Scientist: What is the starting design, and how does it sit? The target is the C-terminal domain-containing protein of the McjB family, named for microcin J25 processing.

Target sequence: MNKDIEKKIYQIREILARFEKTDFHSMTSFYFSSGFPAGCCGDATDLLGLYLLKYHGLESYYVCGHGLGDNSNQTHAWLVCQGYIIDITADQFNDDGYELPSVIIDKQSPFHELFDETTSRPTSIEYLKGTGIPSVLAKVLSVLQVQENAL

Starting binder, a 92-residue minibinder: KFFFFNLFKVKSLEDLKKKIKKLKKVLKEFKKEYEKEHGGDPDDEIAEELDGLEKWLDFLEKQVEKEGEEDFDYPKQRYQRVLIIVISLYFR

Predicted complex (target, then binder):
């Protein structure tokens, strides 16, 4: 994975984690969360997929895992891009005794292998059009641009 | 009340269309009950959230009318997100 893109993914995660409810579009799970990253995995994955496709021309897959350990009803979503697993919400599971970083970017991830079944679909700008995801991404990138200008 | 558990699993596009309509009805009833008990607070966060969820479901309903059988995974996933949020608000 390109090191500049990895840095941006870390920065996007950091910005999302500092946003307040009013920073989020009301048609996103971010808006309804009790606190990022809780409950945000799907919309965070779509936001990352949109970012990588629109700004870096990188195609990616939204992956949904079903069944985590003894919890057969647990679901989680993450991104796969260029063979890398990218997950910016996995640390919500640390409340269940896992020891996960805020950002995972790896070709092999033991945590993600724990899911019983996975499904995937490609990231699509067309499907995300009209959702709140483009709005949230635009706000995140605006903050990132301000941070870069202050250097 | 266990009517929510029947709404989570989606087996087809036609099932998704039916479940979106059912969830819209559930949300309308929830909103009416909530307004009866808590109406008159202009800063009510839950009232704003219920309005937002109605808009989200309206968008999904329009989206699924365009979808073919193969392409319903995306609107299914967003429907399931809305359902989880509605459940969370209902039991809050």
């Amino acid at each position: 994975m390109n090191k500049d893109i990895e840095k941006k993914i870390y920065q996007i995660r950091e910005i999302l984690a500092r946003f307040e409810k009013t920073d989020f579009h009301s048609m996103t799970s971010f808006y309804f969360s009790s606190g990022f990253p809780a409950g945000c995995c799907g919309d965070a994955t779509d936001l990352l997929g949109l970012y990588l496709l629109k700004y870096h021309g990188l195609e990616s897959y939204y992956v949904c895992g079903h069944g985590l350990g003894d919890n057969s009803n647990q679901t989680h979503a993450w991104l796969v891009c260029q063979g890398y697993i990218i997950d910016i919400t996995a640390d919500q599971f640390n409340d269940d005794g896992y020891e996960l970083p805020s950002v995972i970017i790896d070709k092999q991830s033991p945590f993600h292998e724990l899911f019983d079944e996975t499904t995937s679909r490609p990231t699509s700008i067309e499907y995300l059009k009209g959702t709140g995801i483009p709005s949230v991404l635009a706000k995140v990138l605006s903050v990132l641009q301000v941070q870069e200008n202050a250097l | 009340k266990f009517f929510f558990f029947n709404l989570f699993k989606v087996k087809s596009l036609e099932d998704l269309k039916k479940k979106i309509k059912k969830l819209k009805k559930v949300l309308k009833e929830f909103k009416k009950e909530y307004e009866k008990e808590h109406g008159g607070d202009p800063d009510d966060e839950i009232a704003e959230e219920l309005d937002g969820l109605e808009k989200w479901l309206d968008f999904l309903e329009k989206q699924v009318e365009k979808e073919g059988e193969e392409d319903f995974d995306y609107p299914k996933q967003r429907y399931q997100r809305v359902l989880i949020i509605v459940i969370s608000l209902y039991f809050r």

Colleague: All structures and outcomes here are computed, not measured in a lab. The binder uses its second and third helices. Its Leu53, Trp56 and Ile85 gather around target Phe32, while Trp56 and Phe59 cover target Met27. Binder Glu45 and Glu49 pair with target Lys21, and binder Arg78 and Arg81 with target Asp43. Each trial modifies the best design so far, which we call the template.

Scientist: Does W56A/R81W/I85F make the association less stable?

Colleague: Yes, far less stable in the prediction, with no reliable placement of the binder. The mutations remove Trp56's ring from target Met27, Thr28 and Phe32, take Arg81's charge away from target Asp43 and Asp46, and add bulk beside Phe32. Any of these could be responsible.

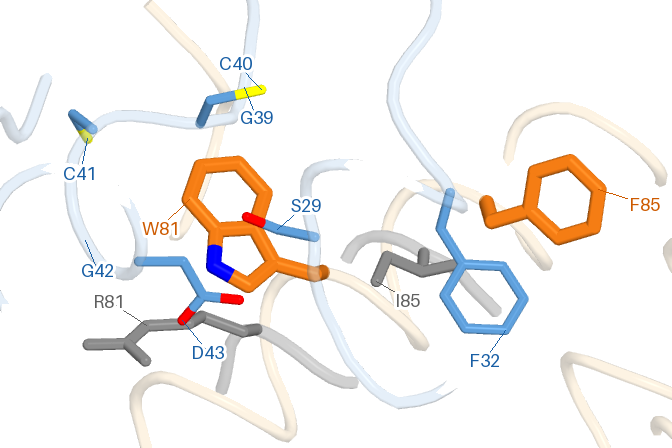
R81W and I85F near target Phe32, Gly42 and Asp43, with old side chains gray, new ones orange and target residues blue. Throughout, dashed lines are the polar contacts of just the one model drawn; only those that persist from model to model count as bonds in the text.

Scientist: Verdict on E49A/W56I/Q77W?

Colleague: Strongly detrimental, as modelled, and the binding position is uncertain. Alanine cannot keep Glu49's salt bridge to target Lys21, isoleucine is smaller than Trp56, and tryptophan replaces a glutamine that hydrogen-bonds to target Arg121. Their effects can't be separated.

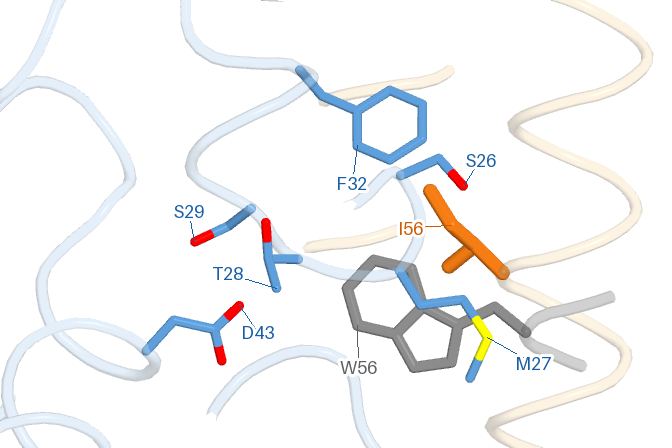
W56I overlaid on the earlier pose, near target Met27, Thr28 and Phe32.

Scientist: How should L53W rank against the template?

Colleague: Far below it in predicted binding. Leu53, in the second helix, rests against target Phe32. The variant has no dependable pose to inspect, but I suspect tryptophan is too large for that space.

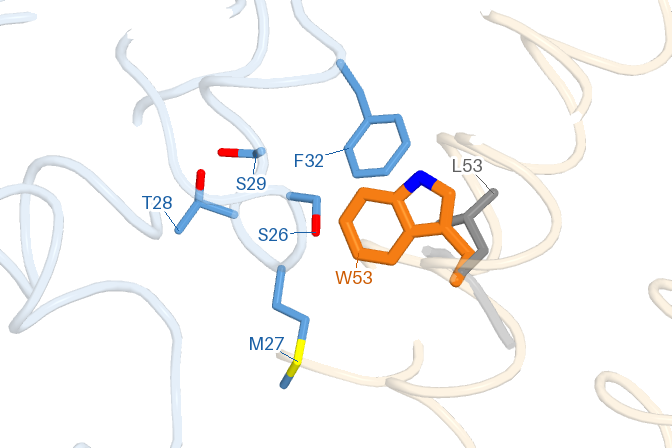
L53W superimposed on the earlier pose, near target Met27 and Phe32.

Scientist: Is E45Y/W56S/F59Y a stronger binder?

Colleague: No, it is predicted to be much weaker, without a settled arrangement. Binder position 45 loses the charge that pairs with target Lys21, and 56 becomes small and polar. Position 59 gains a hydroxyl where phenylalanine meets target Met27, Gly130 and Thr131. No single mutation can be blamed.

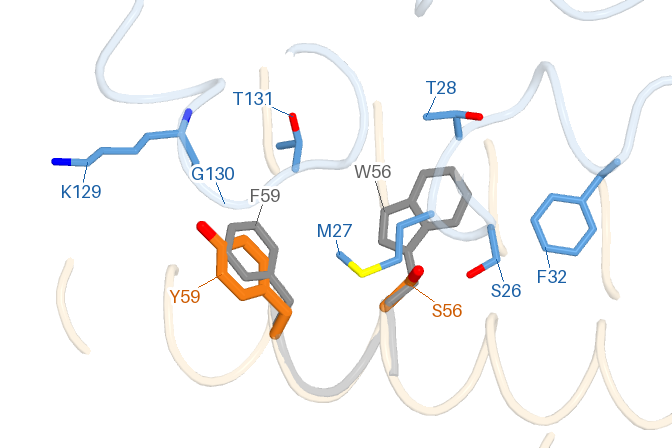
W56S and F59Y laid over the earlier pose, near target Met27, Phe32, Gly130 and Thr131.

Scientist: Is Q63F something I'd regret ordering?

Colleague: Probably; computed binding gets much worse, and the binder's placement becomes doubtful. Gln63, in the second helix, only grazes target Tyr127. An aromatic partner for tyrosine sounds reasonable, and that faint original contact doesn't explain so large a loss.

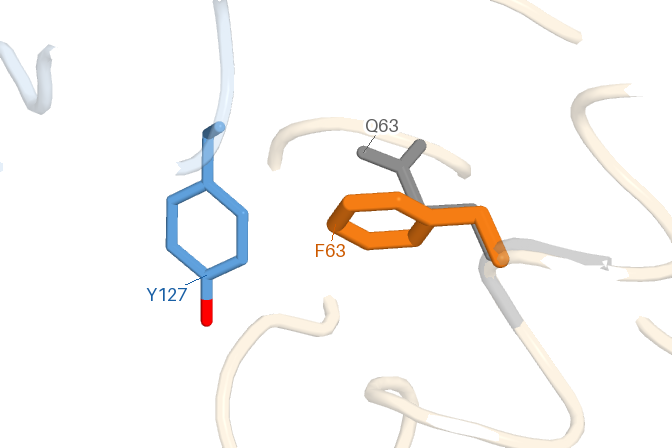
Q63F overlaid on the earlier pose beside target Tyr127.

Scientist: Does W56F destabilize the complex?

Colleague: Yes, greatly, in the prediction, and no trustworthy pose emerges. Here position 56 changes alone, and even another aromatic doesn't substitute. Tryptophan's larger ring system may be needed to span target Met27, Thr28 and Phe32.

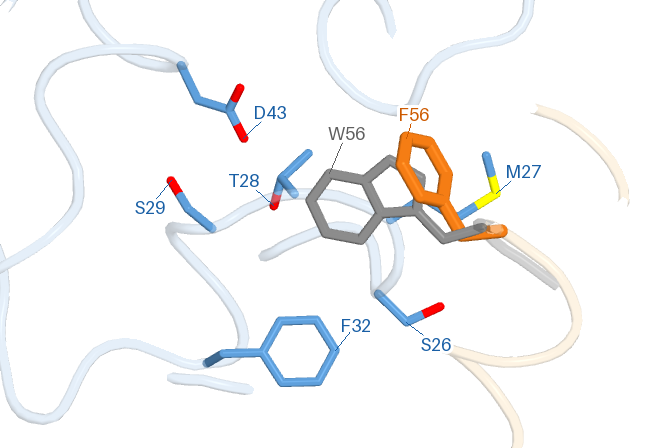
W56F superimposed on the earlier pose, near target Met27, Thr28 and Phe32.

Scientist: What's the verdict on R81Y?

Colleague: Detrimental to predicted binding. Tyrosine at this third-helix position keeps arginine's contact with target Gly42 and a hydrogen bond to target Tyr62, but loses the salt bridges to Asp43 and Asp46. Those apparently outweigh any relief from removing a positive charge near target Arg121.

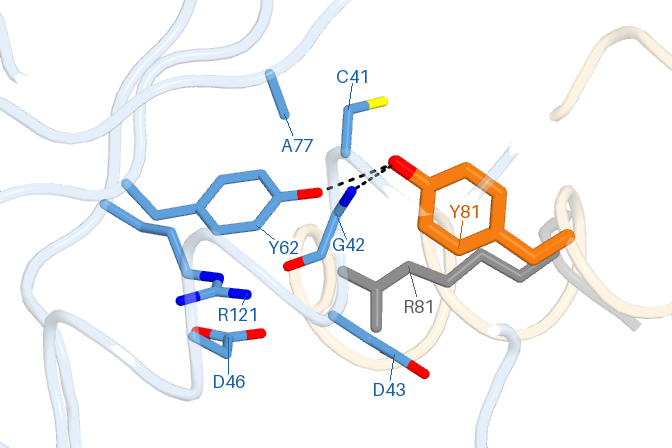
R81Y among target Gly42, Asp43, Asp46, Tyr62 and Arg121.

Scientist: Where does E45N/E49V/E67L rank?

Colleague: Far below the template in the modelling, with no clear docking position. Neither asparagine nor valine can form a salt bridge with target Lys21, and leucine cannot make Glu67's hydrogen bond to target Tyr127. Losing these polar links is a plausible cause, though their shares are unknown.

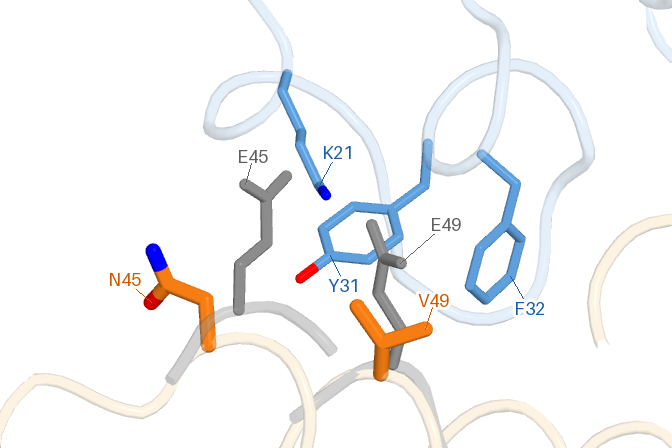
E49V and E45N near target Lys21, Tyr31 and Phe32.

Scientist: Does E48Q/F59I/I85L bind more strongly?

Colleague: No, it is expected to bind far more weakly, and its pose is unresolved. Binder Glu48 merely brushes target Tyr31. Position 59 loses its ring beside target Met27, and 85 changes its branching against target Phe32. Modest chemical changes can evidently be costly together.

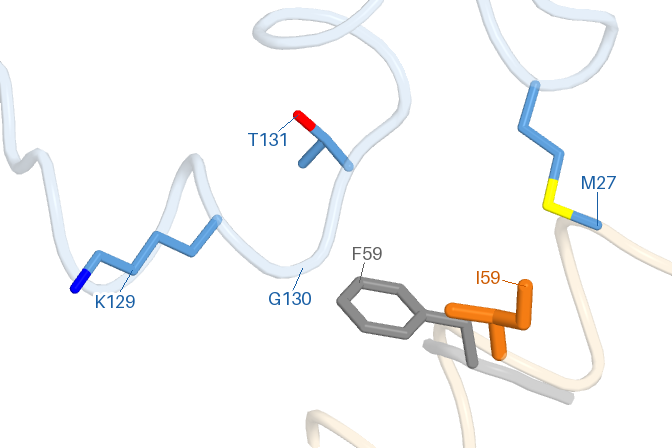
F59I near target Met27, Lys129, Gly130 and Thr131.

Scientist: Would I regret ordering R78K?

Colleague: Probably; predicted binding falls sharply, leaving the placement unreliable. Arg78, in the third helix, forms a salt bridge with target Asp43, hydrogen-bonds to Met27's backbone and touches Thr131. Lysine keeps the charge but may lack the reach and hydrogen-bonding geometry of arginine's guanidinium group.

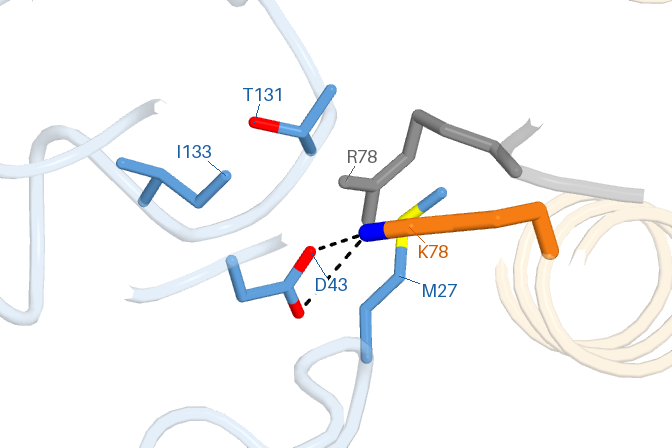
R78K near target Met27, Asp43 and Thr131.

Scientist: Does G52D make the association less stable?

Colleague: Yes, much less, as computed, with no convincing pose. Gly52, in the second helix, makes no lasting target contact. Aspartate would put a charge near target Tyr31 and Phe32, where shedding its surrounding water is probably costly.

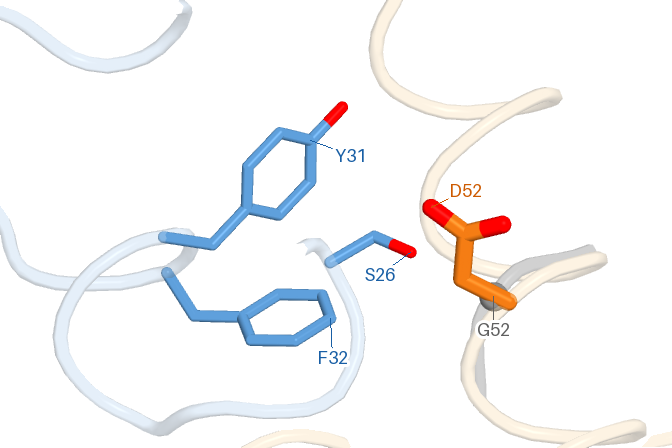
G52D laid over the earlier pose, near target Ser26, Tyr31 and Phe32.

Scientist: And the verdict on G52I?

Colleague: Strongly beneficial in the prediction, so it becomes the template. Where glycine offers no side chain, isoleucine nestles against target Ser26, Tyr31 and Phe32. Together with the aspartate result, this suggests a gap that favors nonpolar filling. The gain comes despite binder Phe59 losing contact with target Met27, and binder Arg78 losing its links to Met27's backbone and Asp43.

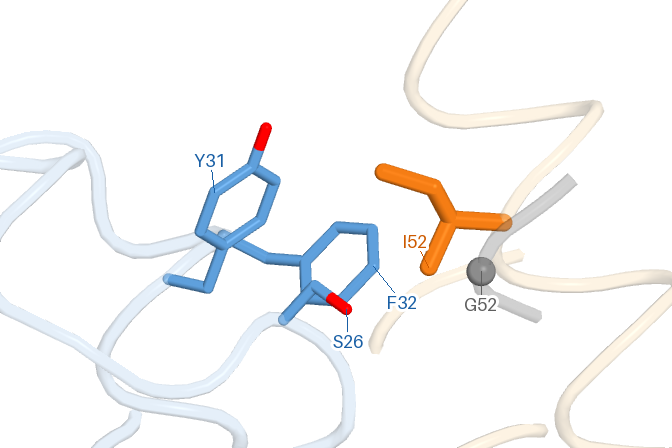
G52I beside target Ser26, Tyr31 and Phe32.

Scientist: How does E49D/E67Y/P75W rank against that template?

Colleague: Above it in predicted binding, and these mutations carry forward too. Asp49 keeps glutamate's contacts with target Lys21 and Phe32 and adds a hydrogen bond to Tyr31. Glu67 has no steady contact in the G52I design, whereas Tyr67 hydrogen-bonds to target Glu126 and leans on it and Tyr127. Trp75 lies against Tyr127, which proline only skims.

The pose also shifts. Binder Phe59 gains contact with target Met27 and Thr131, and binder Gln63 hydrogen-bonds to Tyr127's backbone. Binder Glu45 stops resting on target Lys21, and binder Tyr74 leaves target Pro122 and Ser124. The credit belongs to the combination.

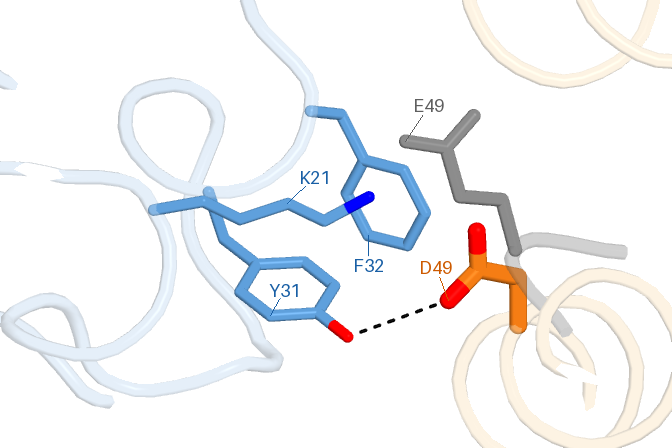
E49D beside target Lys21, Tyr31 and Phe32.

Scientist: Is I84R a stronger binder?

Colleague: No, it is predicted to be about equivalent, so the template stays. Ile84, in the third helix, has no persistent target contact, and arginine only just reaches target Asn73 and Thr75. That is probably too glancing to matter.

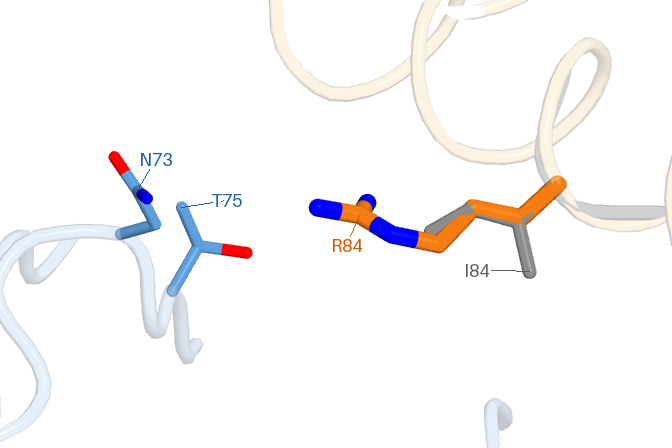
I84R near target Asn73 and Thr75.

Scientist: Is D73S something I'd regret ordering?

Colleague: Not really; modelled binding is essentially unchanged, and the template stands. Like aspartate, serine at this third-helix position touches target Cys64 and Thr119 and hydrogen-bonds to Thr119. The negative charge seems dispensable.

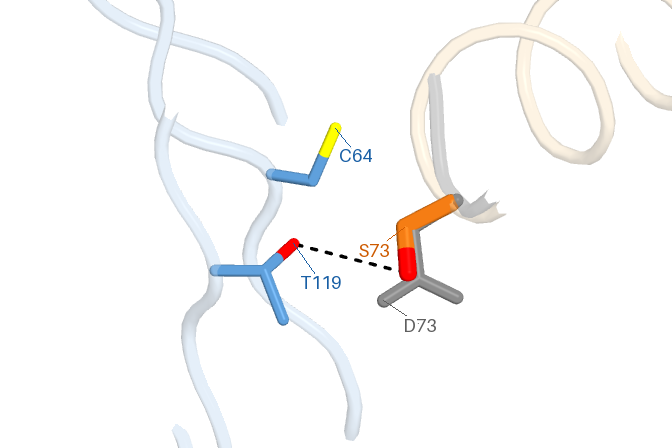
D73S beside target Cys64 and Thr119.

Scientist: Which design is best overall?

Colleague: The one carrying E49D/G52I/E67Y/P75W. Its predicted binding is far better than the start's, with a confidently modelled interface.

Final sequence: KFFFFNLFKVKSLEDLKKKIKKLKKVLKEFKKEYEKEHGGDPDDEIAEDLDILEKWLDFLEKQVEKYGEEDFDYWKQRYQRVLIIVISLYFR

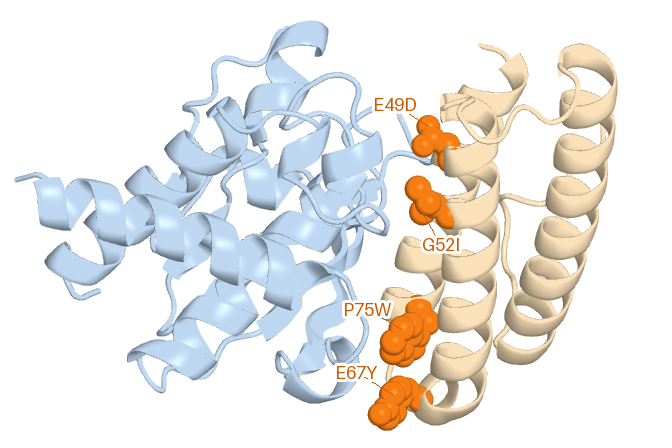
The final complex, with the target pale blue, the binder pale orange and side chains that differ from the start as orange spheres.

Scientist: So what does this target want from a binder?

Colleague: The predictions favor nonpolar cover over target Met27, Tyr31 and Phe32, supplied by binder Ile52, Leu53, Trp56, Phe59 and Ile85. The clearest preferences are isoleucine at 52, leucine over tryptophan at 53, and tryptophan over phenylalanine at 56.

Around that core, they favor an acid at binder position 49 for target Lys21, and arginine at 78, which pairs with target Asp43 and Asp46 in the final model. Binder Tyr67, Tyr74 and Trp75 gather around target Tyr127, though none is tested alone. A small hydrogen-bonding side chain suffices at binder position 73, and arginine at 84 adds nothing evident. Judging from mutations of the starting design, avoid aspartate at 52, phenylalanine at 63, lysine at 78 and tyrosine in place of Arg81.